The target is a WGR domain-containing protein from Alphaproteobacteria.

Target sequence: MDILISYDIADGNPDAHEPLLTAAEKEGLLYVWKGANYVNRLPNTTLWGIFDSAEAANEAFDRALKKVGRDLGYTVKLEKRATTPMGSSLVTSDTRKKPETR

Starting nanobody (VHH), numbered sequentially along the chain: EVQLVESGGGVVQPGGSLRLSCAASGFFFAYFDFSWVRQAPGKGPEWVSSIGFRGGNTLYADSVKGRFTISRDNSKNTLYLQMNSLRPEDTALYYCARDGYFLLPDGGPVSSQGTLVTVSS

Backbone model:
Amino acid sequence: MDILISYDIADGNPDAHEPLLTAAEKEGLLYVWKGANYVNRLPNTTLWGIFDSAEAANEAFDRALKKVGRDLGYTVKLEKRATTPMGSSLVTSDTRKKPETR
Amino acid sequence: EVQLVESGGGVVQPGGSLRLSCAASGFFFAYFDFSWVRQAPGKGPEWVSSIGFRGGNTLYADSVKGRFTISRDNSKNTLYLQMNSLRPEDTALYYCARDGYFLLPDGGPVSSQGTLVTVSS
Repeated sequence: MDILISYDIADGNPDAHEPLLTAAEKEGLLYVWKGANYVNRLPNTTLWGIFDSAEAANEAFDRALKKVGRDLGYTVKLEKRATTPMGSSLVTSDTRKKPETR
Repeated sequence: EVQLVESGGGVVQPGGSLRLSCAASGFFFAYFDFSWVRQAPGKGPEWVSSIGFRGGNTLYADSVKGRFTISRDNSKNTLYLQMNSLRPEDTALYYCARDGYFLLPDGGPVSSQGTLVTVSS
């Protein structure tokens, strides 16, 4: 099922926001959303993925948080998270691209 | 490492059937669109069929429509091409391709090496 996660993490030094996008991607949580014709950049601190459940998506997110914390040398604090199955979806983005074929 | 590995090619009589498989690894298969492409001896690449990442939106070249069926099994990370009613002009190197997924690192297009299909009596 399609899952959307919106989150806030605490500021830290070094910054954890961008490393979290990279770590989450390796867990199947993407900062883009693929519609019928475009790959769309999602709002900041919003991720999309295909999982068996919202719980599975949260577990993937938690693994990414722990990875970032190990890499940066501090525990990255999750301040807020909302995780939901997506229904019919409308995404507006000023940053989108058609998939490259071939 | 991102890989696509195809299998199922071979020599078959006209009117026969083959099923090609393309096994994917090193990336999240379920997020990508896929295509089959073929290249006959002495010719350029020819698009054959495509399938959307949700398993719908199948498209076929006119030359194969009604004879070939593209499918995918996301639980096995595998793309398929069922080829029926094969003709000598279907003889080609067949390869699978992952469509590009711009805005992501390592989301660029990827192709397999190809498997030879020969349709000859």

All structures and binding effects described here are computed predictions, not measurements.

Step 1 introduces Arg54Asn into the starting design, the initial reference, where binder Arg54 forms a salt bridge with target Asp2. In the presence of this substitution, predicted binding appears diminished. The variant cannot be placed reliably, but losing the charge pair is a plausible cause.

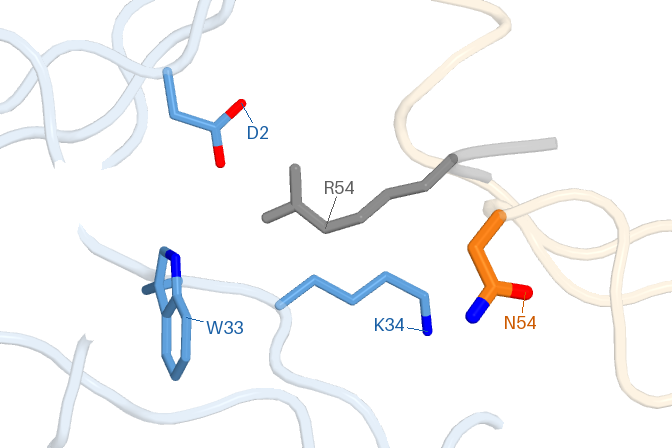
Arg54Asn, with the old side chain gray, the new one orange, and target Asp2, Trp33 and Lys34 blue. Each close-up shows one of several predicted models, with close polar atoms joined by dashes; a bond that most other predictions lack is treated as absent in the text.

Step 2, Gly100Pro, replaces a glycine whose backbone hydrogen-bonds to that of target Glu100. Modelled binding with proline improves, and this variant becomes the reference. Pro100 makes no persistent contact, but binder Tyr101 gains packing on target Leu30 and a hydrogen bond to the Val32 backbone. Some other contacts disappear. Proline may stiffen the loop in a useful shape.

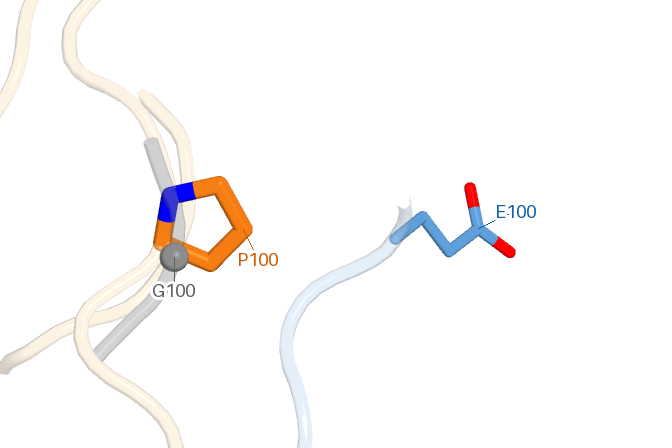
Gly100Pro beside target Glu100.

Step 3, Phe102Tyr, alters a ring lying against target Lys97 and Pro99. With tyrosine, the computed association seems to improve, and the substitution is kept. Tyr102 retains both contacts and reaches target Val39, while binder Tyr101 gains a hydrogen bond to target Trp48. The hydroxyl may suit these partly polar surroundings.

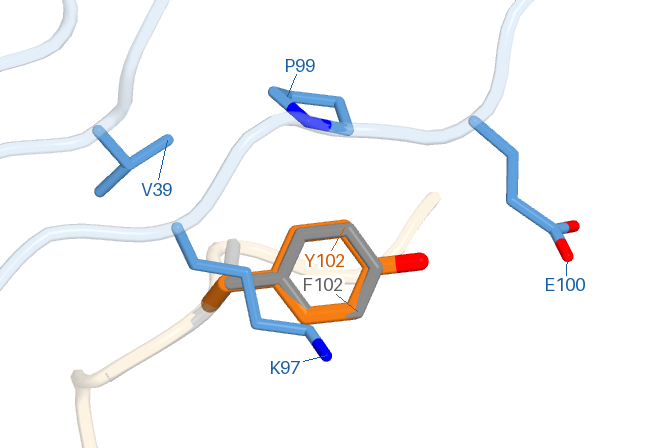
Phe102Tyr with target Val39, Lys97, Pro99 and Glu100.

Step 4, Asp106Gly, removes a carboxylate that pairs with target Lys26 but also lies near Glu25. Carrying glycine, the binder is predicted to bind like the reference, which is retained. Gly106 has no lasting contact, so the lost attraction and relieved repulsion may cancel.

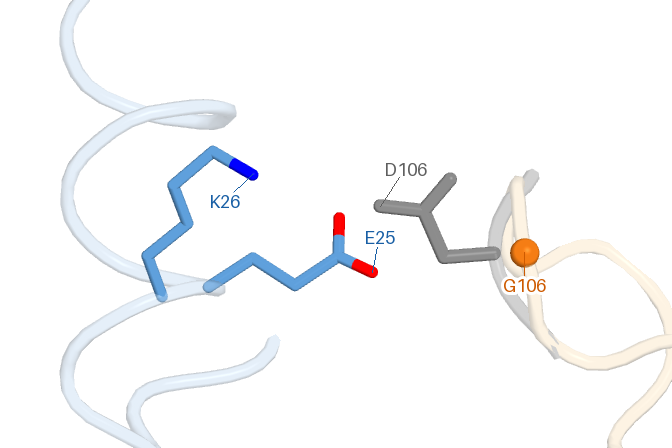
Asp106Gly beside target Glu25 and Lys26.

Step 5 is Phe53Asn/Leu104Val. Binder Phe53 rests against target Lys34, and Leu104 against target Glu25, Leu30 and Tyr31. In the event of both substitutions, affinity is expected to fall sharply, and neither is kept. No dependable structure emerges. Both reduce nonpolar surface, although their separate effects are unknown.

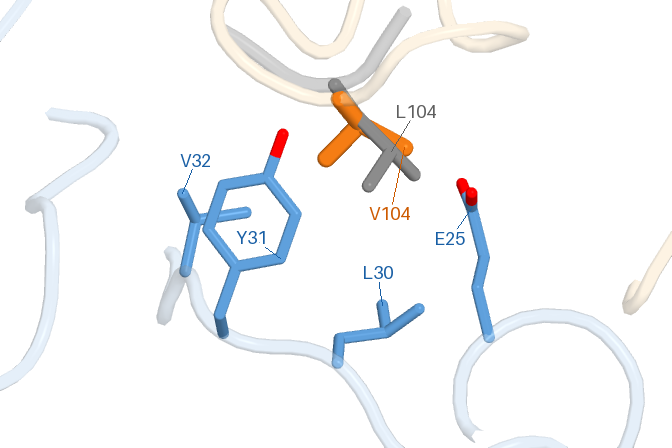
Leu104Val with target Glu25, Leu30, Tyr31 and Val32.

Step 6 is Ala30Arg/Tyr102Phe. Binder Ala30 grazes target Ile50, while Tyr102 meets target Val39, Lys97 and Pro99. The takeaway for this pair is that predicted binding deteriorates greatly, so the reference stands. Arg30 lies against Ile50, Phe102 exchanges Val39 for target Glu100, and binder Leu104 leaves target Leu30 and Tyr31. Reversing step 3 probably explains part of the loss, and arginine may add to it.

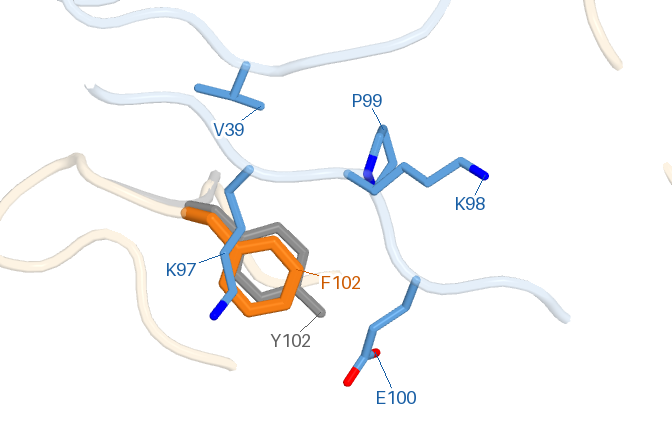
Tyr102Phe with target Val39 and Lys97 through Glu100.

Step 7, Tyr101Trp, enlarges a residue that touches target Leu30, Val32, Lys34 and Val39 and hydrogen-bonds to Trp48 and the Val32 backbone. In the presence of tryptophan, modelled binding appears much diminished, and the substitution is dropped. Trp101 keeps the packing partners and adds Trp48, but makes neither hydrogen bond. Its larger ring may fit this space poorly.

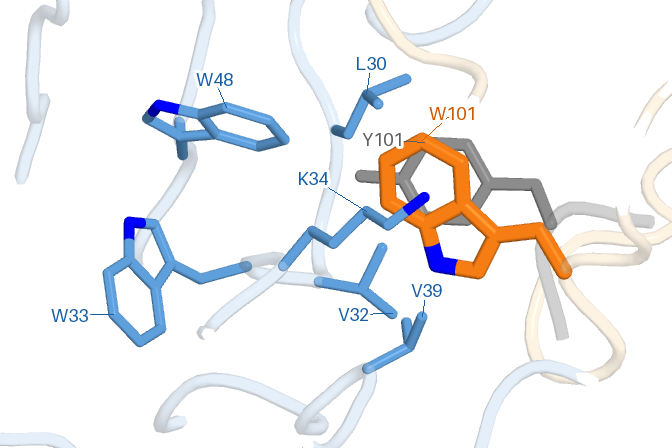
Tyr101Trp among target Leu30, Val32, Lys34, Val39 and Trp48.

Step 8 is Asp33Glu/Ser50Gly. Binder Asp33 forms a salt bridge with target Lys34, and Ser50 brushes target Arg102. Computed binding with the pair worsens markedly, leaving the reference unchanged. The variant's placement is uncertain. The longer acid may misalign the salt bridge, or glycine may loosen the binder's fold.

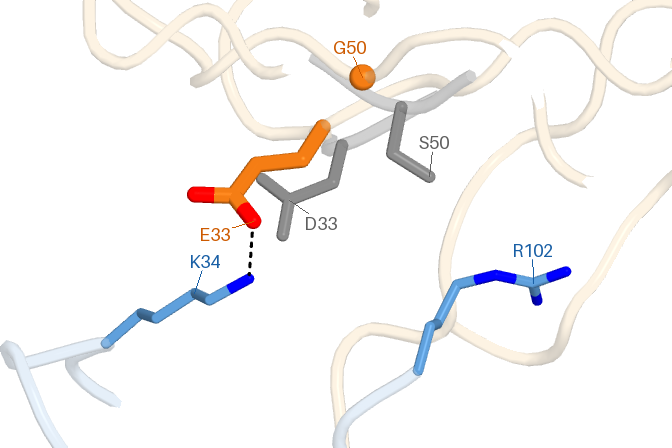
Asp33Glu/Ser50Gly with target Lys34 and Arg102.

Step 9, Tyr102Gly, removes the side chain contacting target Val39, Lys97 and Pro99. With glycine, the predicted association seems to deteriorate severely, so tyrosine stays. There is no trustworthy model of the new contacts, but lost packing and a more flexible loop are likely contributors.

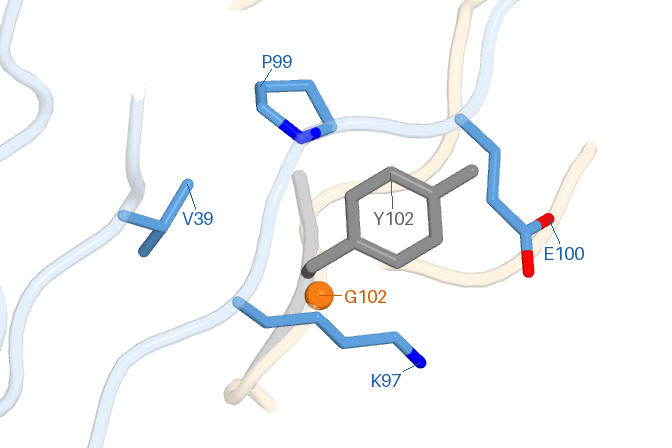
Tyr102Gly with target Val39, Lys97, Pro99 and Glu100.

Step 10 is Ala30Ile/Tyr101Leu. Binder Ala30 scarcely reaches target Ile50, whereas Tyr101 sits among target Leu30, Val32, Lys34 and Val39, hydrogen-bonding to Val32 and Trp48. Carrying both substitutions, the binder is predicted to bind better than the reference and replaces it. Ile30 packs against Ile50, and Leu101 keeps only Lys34 and Val39. Binder Phe53 gains target Trp48 and Ile50, and Leu104 trades target Glu25 for Val32. Better nonpolar packing may outweigh the lost hydrogen bonds, though neither substitution can be credited alone.

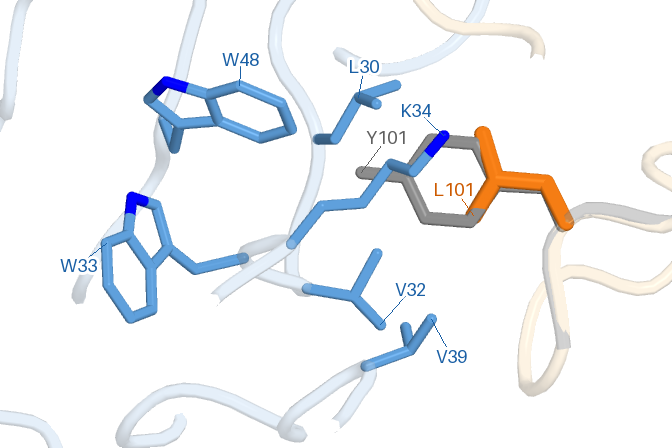
Tyr101Leu among target Leu30, Val32, Lys34, Val39 and Trp48.

Step 11 is Tyr31Ile. Binder Tyr31 lies against target Gly28, Leu30, Trp48, Gly49 and Ile50 and hydrogen-bonds to the Gly28 and Ile50 backbones, while its own backbone bonds to target Lys34. In the event of this substitution, affinity is expected to decrease steeply, and it is not kept. Ile31 preserves the Leu30, Trp48, Ile50 and Lys34 contacts but loses the rest. Shorter and lacking a hydroxyl, it apparently cannot replace tyrosine's bonds to the target backbone.

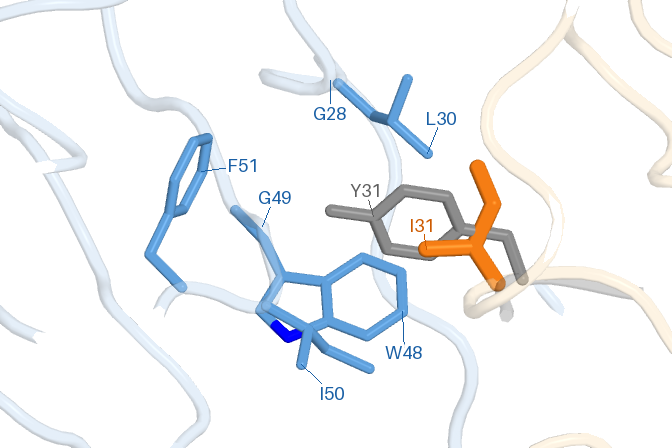
Tyr31Ile with target Gly28, Leu30 and Trp48 through Phe51.

Step 12 is Asp33Trp/Pro105Leu. Binder Asp33 pairs with target Lys34, and Pro105 lightly touches target Tyr31. The takeaway here is that modelled binding deteriorates greatly, and both are discarded. Trp33 packs against Lys34, and the Leu105 backbone hydrogen-bonds to target Glu25 and Tyr31. Lys34 loses both its salt bridge and its bond to binder Tyr31, which may outweigh those gains, although the substitutions are not tested separately.

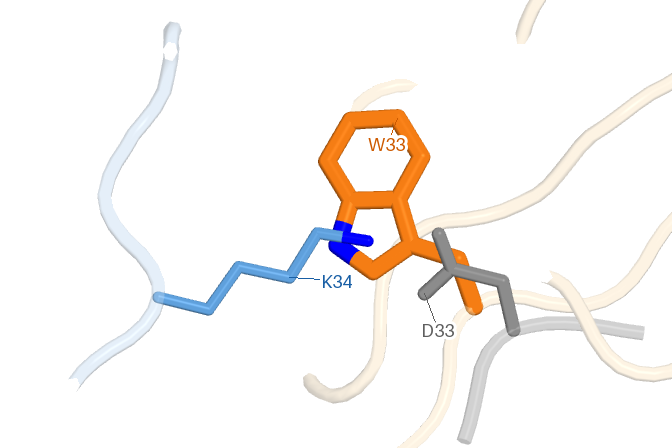
Asp33Trp beside target Lys34.

Step 13, Asp106Asn, neutralizes a negative charge close to target Glu25. In the presence of asparagine, predicted binding appears unaffected, and the reference keeps aspartate. Asn106 only skims Glu25. As in step 4, this charge seems to contribute little on balance.

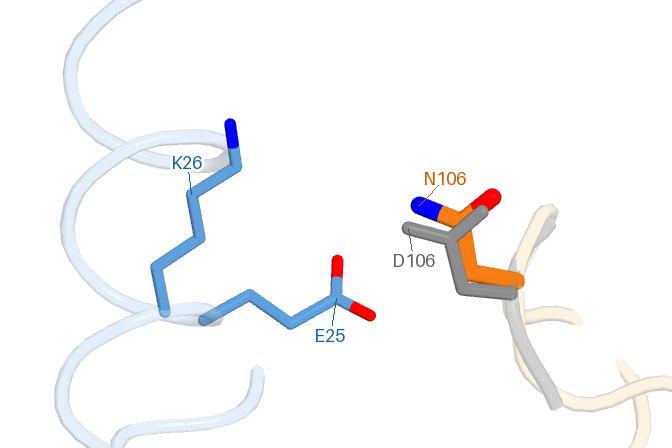
Asp106Asn beside target Glu25 and Lys26.

Step 14, Tyr102Arg, replaces the ring now resting on target Lys97 and Pro99. Computed binding with arginine holds, and tyrosine is retained. The arginine lies along Lys97 and hydrogen-bonds to the backbone of target Lys98. Its long chain and new bond may offset the repulsion from Lys97 and the loss of the ring.

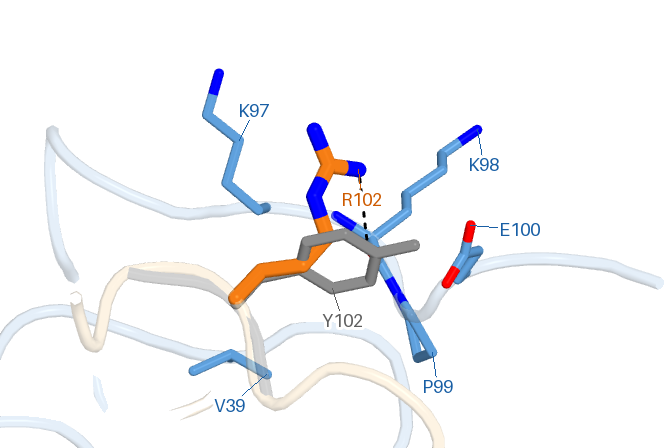
Tyr102Arg with target Val39 and Lys97 through Glu100.

Step 15 is Asp99Asn/Gly108Glu. Binder Asp99 forms a salt bridge with target Arg102, while Gly108 has no stable target contact. With this pair, the modelled association seems to improve, giving a new reference. Asn99 merely grazes target Glu100, and Glu108 finds no steady partner. Binder Ser50 now hydrogen-bonds to the backbone of target Thr101, and binder Leu59 and Pro100 touch target Thr101 and Glu100, respectively. The target's tail may settle more favorably, but the substituted residues' own contacts do not explain the gain.

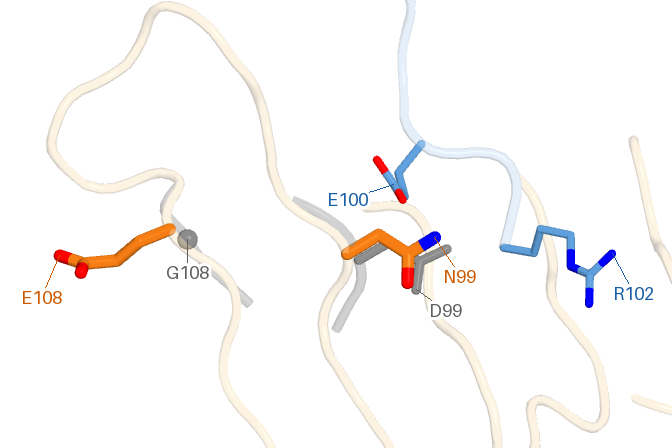
Asp99Asn/Gly108Glu with target Glu100 and Arg102.

Step 16, Leu104Gly, removes a side chain nestled against target Leu30, Tyr31 and Val32. Carrying glycine, the binder is predicted to bind far worse than the reference, which stands. Gly104 has only a glancing contact with target Tyr31, and binder Leu101 and Tyr102 also lose contacts. Leucine probably both covers this nonpolar patch and steadies the loop.

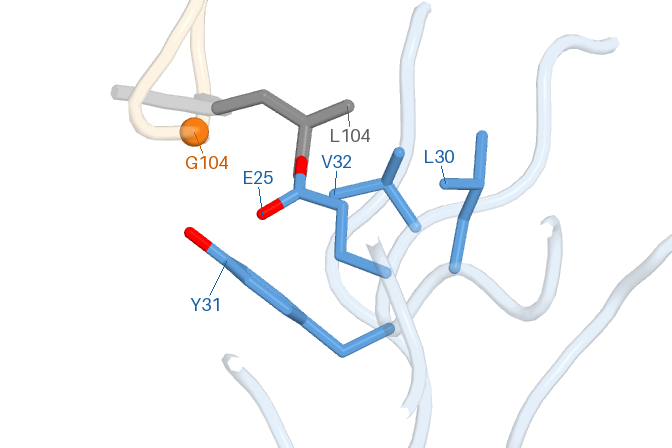
Leu104Gly with target Glu25, Leu30, Tyr31 and Val32.

The highest-ranked design is that of step 15, carrying Ala30Ile/Asp99Asn/Gly100Pro/Tyr101Leu/Phe102Tyr/Gly108Glu. It is predicted to bind far better than the start, and its interface is modelled with confidence.

Final sequence: EVQLVESGGGVVQPGGSLRLSCAASGFFFIYFDFSWVRQAPGKGPEWVSSIGFRGGNTLYADSVKGRFTISRDNSKNTLYLQMNSLRPEDTALYYCARNPLYLLPDGEPVSSQGTLVTVSS

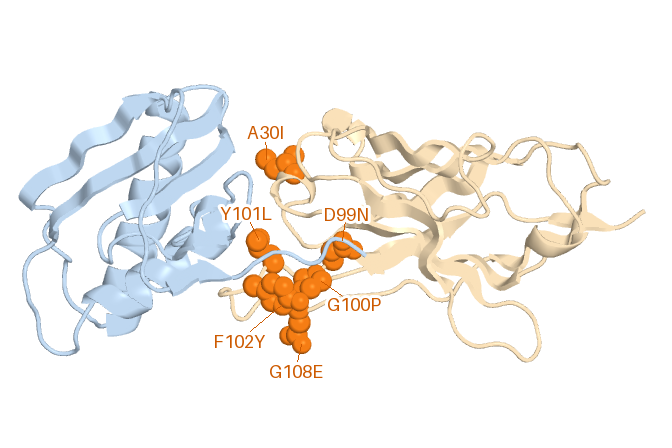
The final complex, with the target pale blue, the binder pale orange and side chains that differ from the start as orange spheres.

Against this target, the predictions favor nonpolar packing supported by well-placed polar groups. Binder position 31 is best served by tyrosine, which covers target Leu30 and Trp48 while bonding to the Gly28 and Ile50 backbones, and position 104 by leucine against target Leu30 through Val32. Position 102 prefers a large side chain with a polar end, tyrosine or arginine, beside target Lys97. The models also favor keeping binder Asp33 and Arg54 opposite target Lys34 and Asp2, with proline at 100. Binder Phe53 covers target Lys34 and Trp48, and binder Phe28 and Leu103, never varied, supply further packing. Ile30 with Leu101, and Asn99 with Glu108, are supported only as pairs, while position 106 tolerates glycine or asparagine.

The predictions disfavor glycine at binder position 102 or 104, isoleucine at 31, asparagine at 54 and tryptophan at 101. Replacing Asp33 or Phe53 also looks costly, although that evidence comes only from paired substitutions.